The target is a bacterial YhcH/YjgK/YiaL family protein.

Target sequence: MITDKLENAELYYSVNPHLSKGFRFLKINDISHLDAGKYEIDGDNVFAFVQEYNTKPAEQGVWEAHHKYIDIQYVHSGEEYLAYTHIENLRIIKEYDPEKEFYNLEGEGDKVHLKSGYFSVLFPQDGHIPQLNFKESVPVKKVVVKVAVE

Starting binder: RRYTLEEAFLRFLRALGFGEEAIRPAAERMRRARERGRAEEVLREMAEAFTPEELRRILEEAR

This is the structural model for those sequences.
Amino acid sequence: MITDKLENAELYYSVNPHLSKGFRFLKINDISHLDAGKYEIDGDNVFAFVQEYNTKPAEQGVWEAHHKYIDIQYVHSGEEYLAYTHIENLRIIKEYDPEKEFYNLEGEGDKVHLKSGYFSVLFPQDGHIPQLNFKESVPVKKVVVKVAVE
Amino acid sequence: RRYTLEEAFLRFLRALGFGEEAIRPAAERMRRARERGRAEEVLREMAEAFTPEELRRILEEAR
Repeated sequence: MITDKLENAELYYSVNPHLSKGFRFLKINDISHLDAGKYEIDGDNVFAFVQEYNTKPAEQGVWEAHHKYIDIQYVHSGEEYLAYTHIENLRIIKEYDPEKEFYNLEGEGDKVHLKSGYFSVLFPQDGHIPQLNFKESVPVKKVVVKVAVE
Repeated sequence: RRYTLEEAFLRFLRALGFGEEAIRPAAERMRRARERGRAEEVLREMAEAFTPEELRRILEEAR
């Protein structure tokens, strides 16, 4: 798992052959003017979801992980906690759904505070719970870029 | 051939393999910046996504 400010994204471009396109999409756009929805960036290799929601209590969060995609989760406005741990520390409770491209787990992990202008990079081994309250429920605009592992 | 700086930037995005769904909002950002007299400032912000060599190529196409 990586976490940093968008201005430092160039440090991570060599980690995966598709990752830079995801970060460049975030940098070239005025995200305040992007409507919520799906954006194809490079076919099935790179695509994004622009999301708007209110953060939720930790009790409502469920651990998830992915097989085929790396997530770039960029917080444009608002703030949230992202729960994180390696999937080896979790137990699977719902099997992988290839159509939705995720599965669910249970266990405990750490929390990372993501402020406006921060991102996380979540690989297939990174179990996570997004959209959690830092203190109270606040509105968040976030971009989730899906980047093919291969 | 001569392109406006905006046209050169968008051509560069296509050359990098960006799809039209990704290019359209960037093109709209550039259009809004031009309408507000902020084209140079906004292009500088967008240019942060690229290396100096990539930026040089964009500028060369604009001439």

All structures and outcomes here come from computer prediction, not from experiment.

What does Glu48→Pro do in the binder's third helix?

Prediction: The modelled interaction gets weaker. Glu48 only grazes target Lys27, while proline makes a backbone hydrogen bond to it. However, binder Pro25 and Arg32 lose their packing against target Asn29 and His33, perhaps because proline strains the helix. The starting design remains the running best.

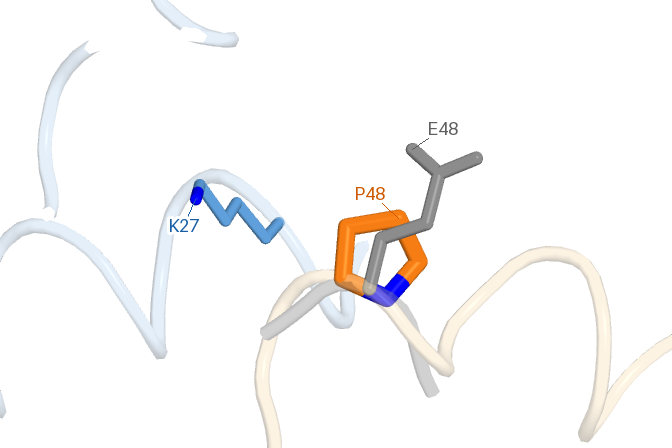
Glu48→Pro beside target Lys27, with the old side chain gray, the new one orange and target residues blue. Throughout, dashed lines are the polar contacts of just the one model drawn; the text follows the consensus of the predictions, so the two can differ.

How does Phe9→Ile, in the first helix, affect the binder?

Prediction: Predicted affinity rises, and Ile9 joins the running best. Both side chains merely brush target Ile28. Elsewhere, binder Leu16 gains packing on target Arg24, and binder Ala49 a backbone hydrogen bond to target Tyr13, while binder Leu13 and Pro25 lose contact with target Ile28 and Asn29. The smaller side chain may let the helices settle differently.

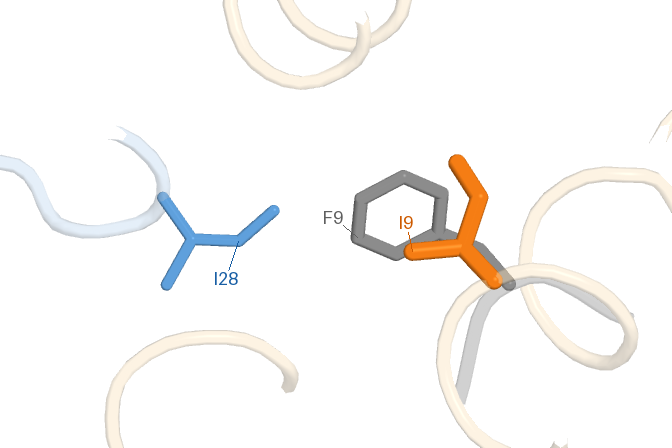
Phe9→Ile near target Ile28.

What follows from Glu54→Gln in the fourth helix?

Prediction: The predicted effect is strongly negative. Glu54 forms a salt bridge with target Arg24, and glutamine, similar in size but uncharged, offers only a hydrogen bond. Both contacts gained with Ile9 also disappear. The negative charge seems to matter, and Glu54 stays.

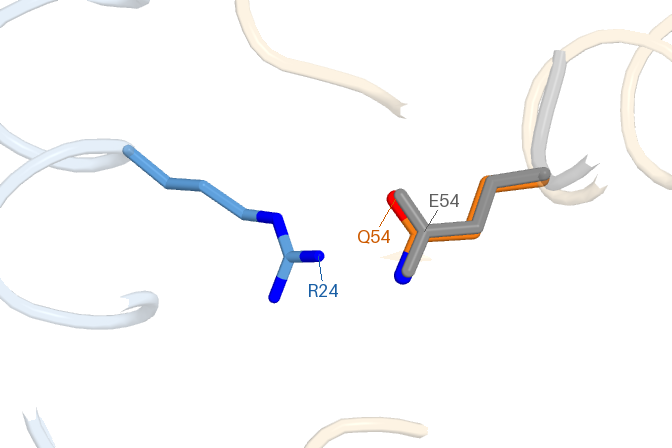
Glu54→Gln beside target Arg24.

Back in the third helix, how does Glu48→Met fare?

Prediction: It is expected to hurt. In the running best, Glu48 has a backbone hydrogen bond to target Lys27, and methionine keeps it, though binder Pro25 loses its packing on target Tyr39. The local contacts do not explain the result, and Glu48 is retained.

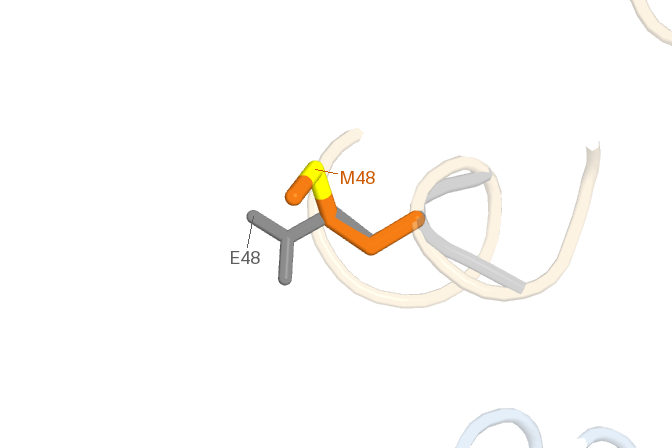
Glu48→Met, with no target residue close enough to draw.

What if the charge at binder position 54 is reversed, with Glu54→Lys?

Prediction: The modelled interaction gets much weaker, and the variant cannot be placed reliably on the target. Lysine would set a positive charge against target Arg24, where the salt bridge was. Together with the glutamine result, this argues for an acid here, and the running best keeps it.

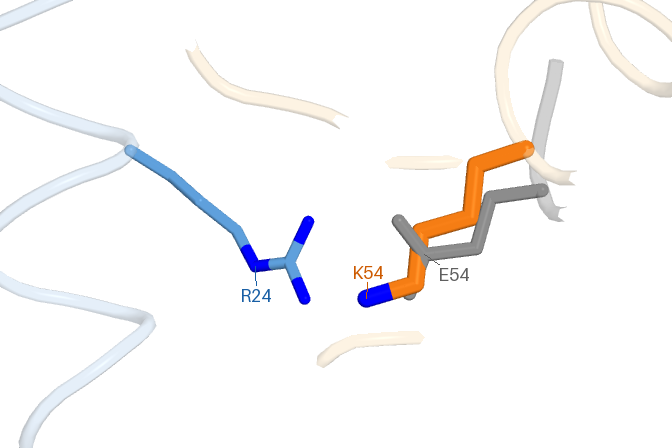
Glu54→Lys beside target Arg24, with the variant laid onto the earlier design's pose.

Does Arg32→Gln, in the second helix, make a difference?

Prediction: It is predicted to be highly deleterious, so Arg32 remains. Arginine rests against target His33, whereas the shorter glutamine finds no lasting contact. Binder Pro25, Ala49 and Phe50 also each lose a contact. Arginine's reach may help steady the wider interface.

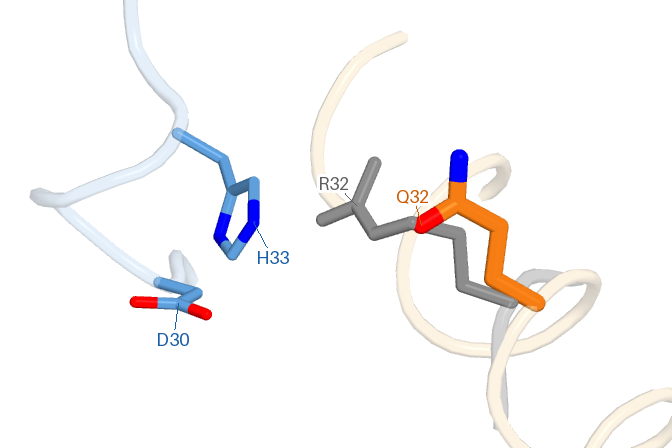
Arg32→Gln near target Asp30 and His33.

What comes of Ala49→Gly in the third helix?

Prediction: Predicted affinity falls sharply, and the substitution is dropped. Ala49 makes backbone hydrogen bonds to target Tyr13 and Arg24 and packs against target Lys27. Glycine only skims all three. Removing the methyl group probably costs both packing and helix stability.

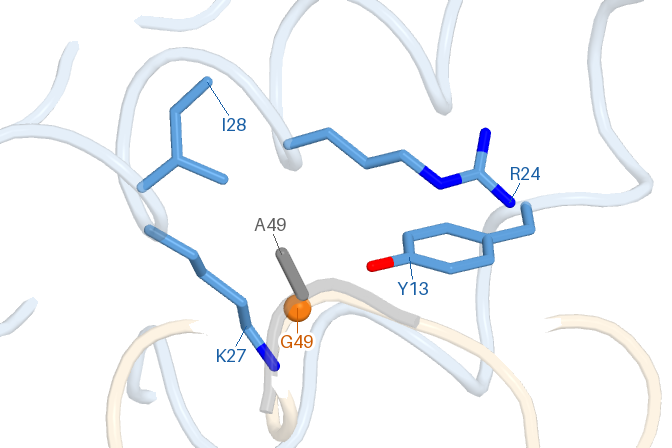
Ala49→Gly among target Tyr13, Arg24, Lys27 and Ile28.

How does the loop after the first helix respond to Gly17→Asp?

Prediction: The predicted effect is negative. Glycine lightly touches target Ile41 and Asp42. Aspartate adds a glancing contact with target Lys21 but no salt bridge, and binder Pro25 slips off target Tyr39. Repulsion from Asp42 or lost loop flexibility could be responsible. Gly17 stays.

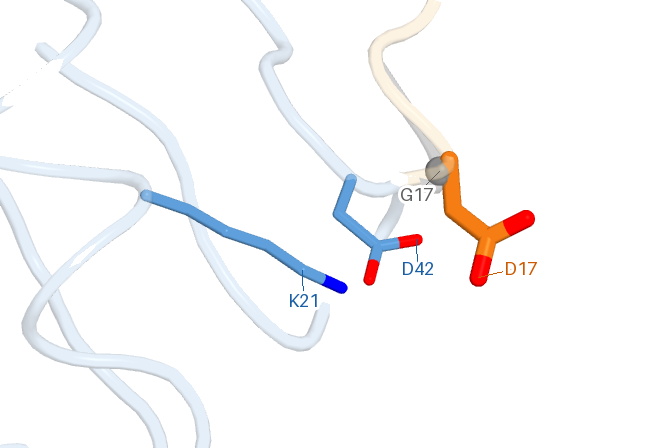
Gly17→Asp near target Lys21 and Asp42.

What does Glu21→Lys bring to the second helix?

Prediction: It is expected to hurt badly. Glu21 lies near the like-charged target Glu40, so lysine might look attractive. Yet Glu21 also hydrogen-bonds to that residue's backbone, and lysine holds no stable contact with the target. That bond apparently counts for more than the charge pairing, and Glu21 is kept.

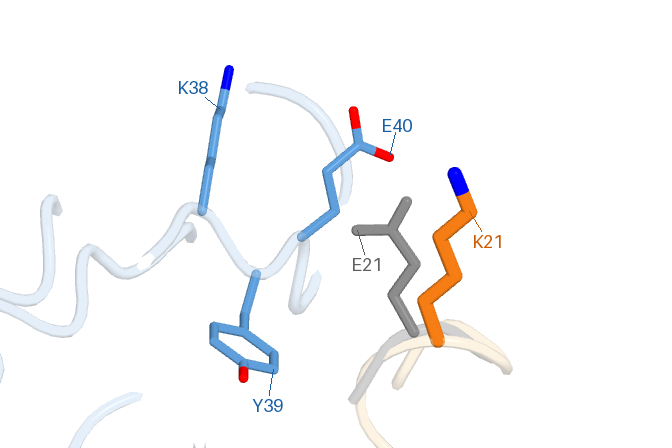
Glu21→Lys near target Lys38, Tyr39 and Glu40.

What happens with Leu13→Glu in the first helix?

Prediction: The modelled interaction weakens greatly, leaving no dependable binding arrangement. Leu13 makes only faint contact with target Ile28 in the running best, but that does not make it dispensable. A charge here may disrupt hydrophobic packing within the binder or at the interface. Leucine remains.

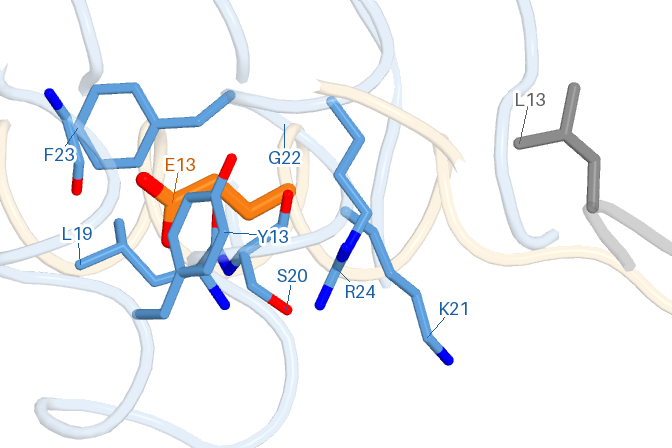
Leu13→Glu laid onto the earlier design's pose, with target residues including Tyr13, Lys21, Phe23 and Arg24.

Where does Glu48→Asp, which shortens the acid by one carbon, leave the design?

Prediction: Predicted affinity drops steeply. Aspartate trades the backbone hydrogen bond to target Lys27 for packing and a salt bridge with it, while binder Ala49 loses its bond to target Tyr13. Aspartate suits helices less well than glutamate and may disturb its neighbor. A new salt bridge is no guarantee of progress, and Glu48 stays.

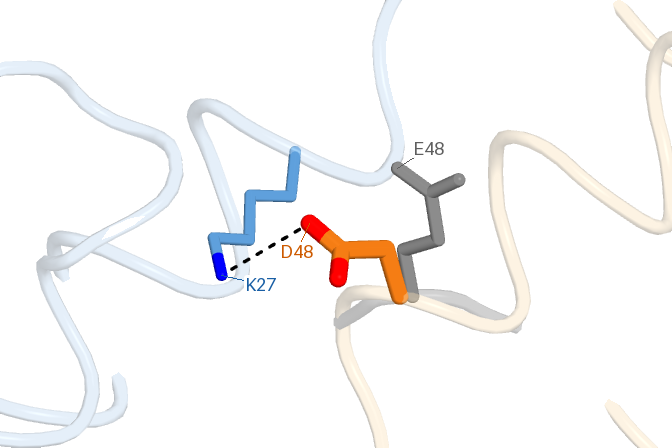
Glu48→Asp beside target Lys27.

What is the effect of Arg29→Glu in the second helix?

Prediction: It is predicted to be severely deleterious, and the binder's position becomes uncertain. Arg29 hydrogen-bonds to the backbone of target Ile28 and lies against target Asn29 and Asp30. Glutamate cannot donate that bond and would probably repel Asp30. The running best is unchanged.

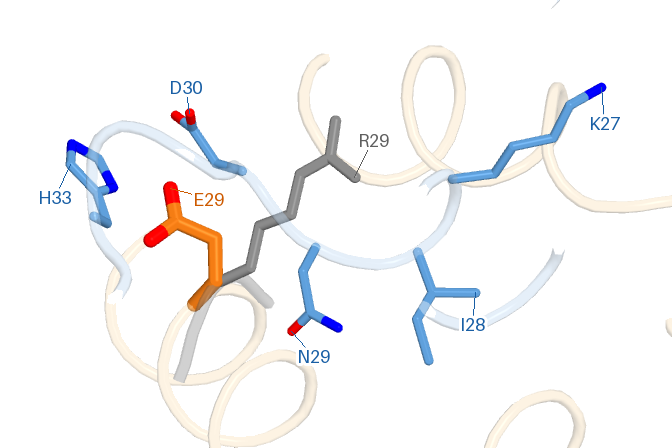
Arg29→Glu with target Lys27, Ile28, Asn29, Asp30 and His33.

And Pro25→Leu, in the same helix?

Prediction: The modelled interaction gets stronger, and Leu25 is carried forward with Ile9. Proline packs against target Leu34 and Tyr39, and leucine keeps both and adds target Phe25. Binder Leu13, Arg29 and Ala49 gain packing on target Ile28, although binder Ala22 and Ala26 lose contacts. Leucine plausibly fills this hydrophobic patch better and may also make the helix more regular.

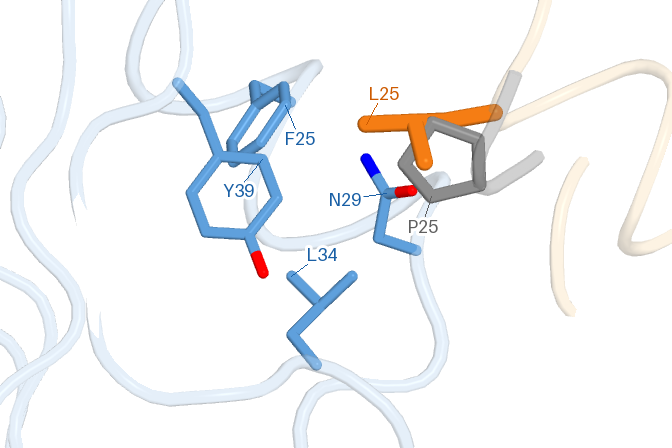
Pro25→Leu among target Phe25, Asn29, Leu34 and Tyr39.

With Leu25 in place, how does Ala49→Gly turn out?

Prediction: The predicted effect is again strongly negative. Ala49 now packs against target Arg24, Lys27 and Ile28 and makes backbone hydrogen bonds to target Tyr13 and Arg24. Glycine retains only the bond to Arg24. The methyl group appears important in both backgrounds, and it stays.

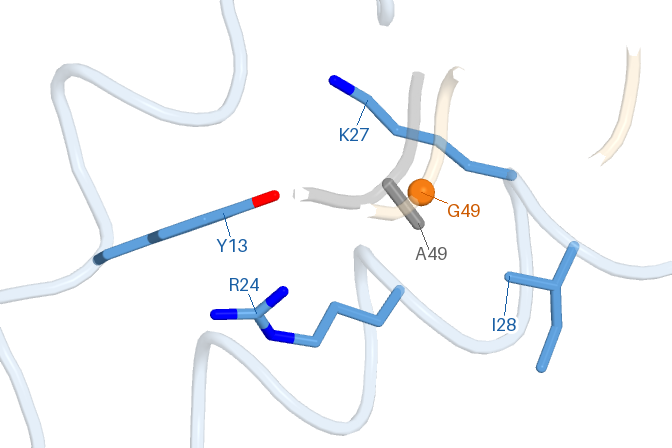
Ala49→Gly with target Tyr13, Arg24, Lys27 and Ile28.

What about a larger side chain there, with Ala49→Val?

Prediction: This is expected to hurt a great deal. Valine preserves the packing and the bond to target Arg24 but loses the bond to target Tyr13, and binder Glu48 loses its own to target Lys27. Branching probably crowds the site or strains the helix. Alanine, between glycine and valine in size, is retained.

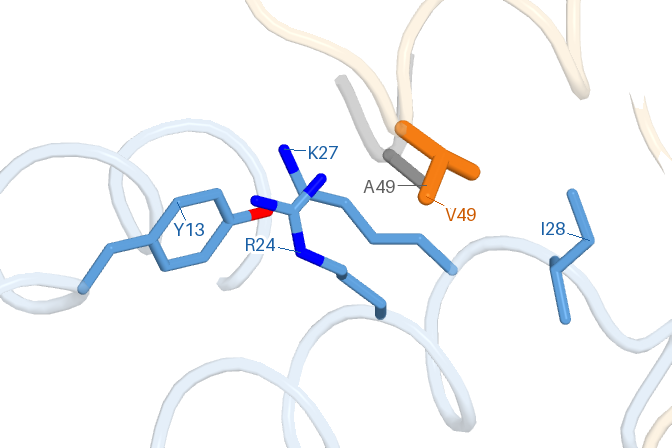
Ala49→Val with target Tyr13, Arg24, Lys27 and Ile28.

How does Leu25→Tyr play out in the second helix?

Prediction: Predicted affinity falls, so Leu25 stays. Of leucine's three target partners, Phe25, Leu34 and Tyr39, tyrosine keeps only Tyr39. Binder Leu13 and Arg29 also lose their packing on target Ile28. The long, rigid side chain seems to fit the patch less well.

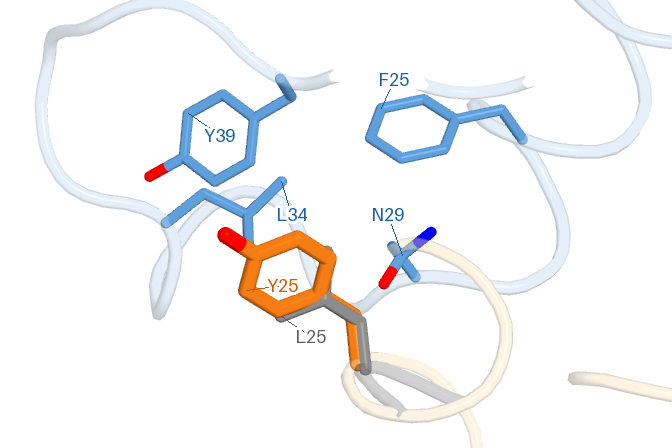
Leu25→Tyr among target Phe25, Asn29, Leu34 and Tyr39.

The best design overall carries Phe9→Ile + Pro25→Leu. Its predicted interaction is far stronger than the starting design's, and its interface is modelled with confidence.

Final binder: RRYTLEEAILRFLRALGFGEEAIRLAAERMRRARERGRAEEVLREMAEAFTPEELRRILEEAR

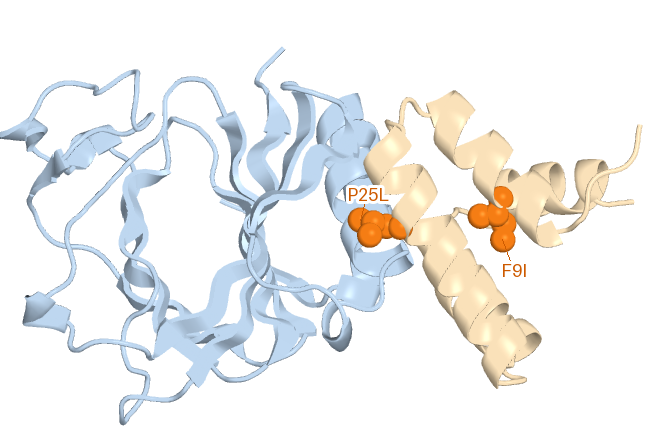
The final complex, with the target pale blue, the binder pale orange and the side chains that differ from the start as orange spheres.

For this target, the predictions favor hydrophobic cover of two neighboring areas. Target Ile28 is surrounded by binder Leu13, Met46, Ala49 and Phe50, along with Arg29. Target Phe25, Leu34 and Tyr39 take leucine at binder position 25 better than proline or tyrosine, while binder Phe18 covers target Phe25 and Ile41. Just off the interface, binder position 9 does better with isoleucine than phenylalanine.

Around this core, the predictions favor specific polar partners on the binder: an acid at 54 for target Arg24, arginine at 29 for the backbone of target Ile28, and glutamate at 21 for the backbone of target Glu40. Binder Gly19 adds a backbone bond to target Ile41. Arg32, Glu48 and Gly17 in the binder are also preferred over the alternatives tried, and position 49 fares best as alanine.

The changes to avoid, by these predictions, are reversing the charge at binder positions 21, 29 or 54, neutralizing 54, placing an acid at 13 or 17, and shrinking or branching the side chain at 49.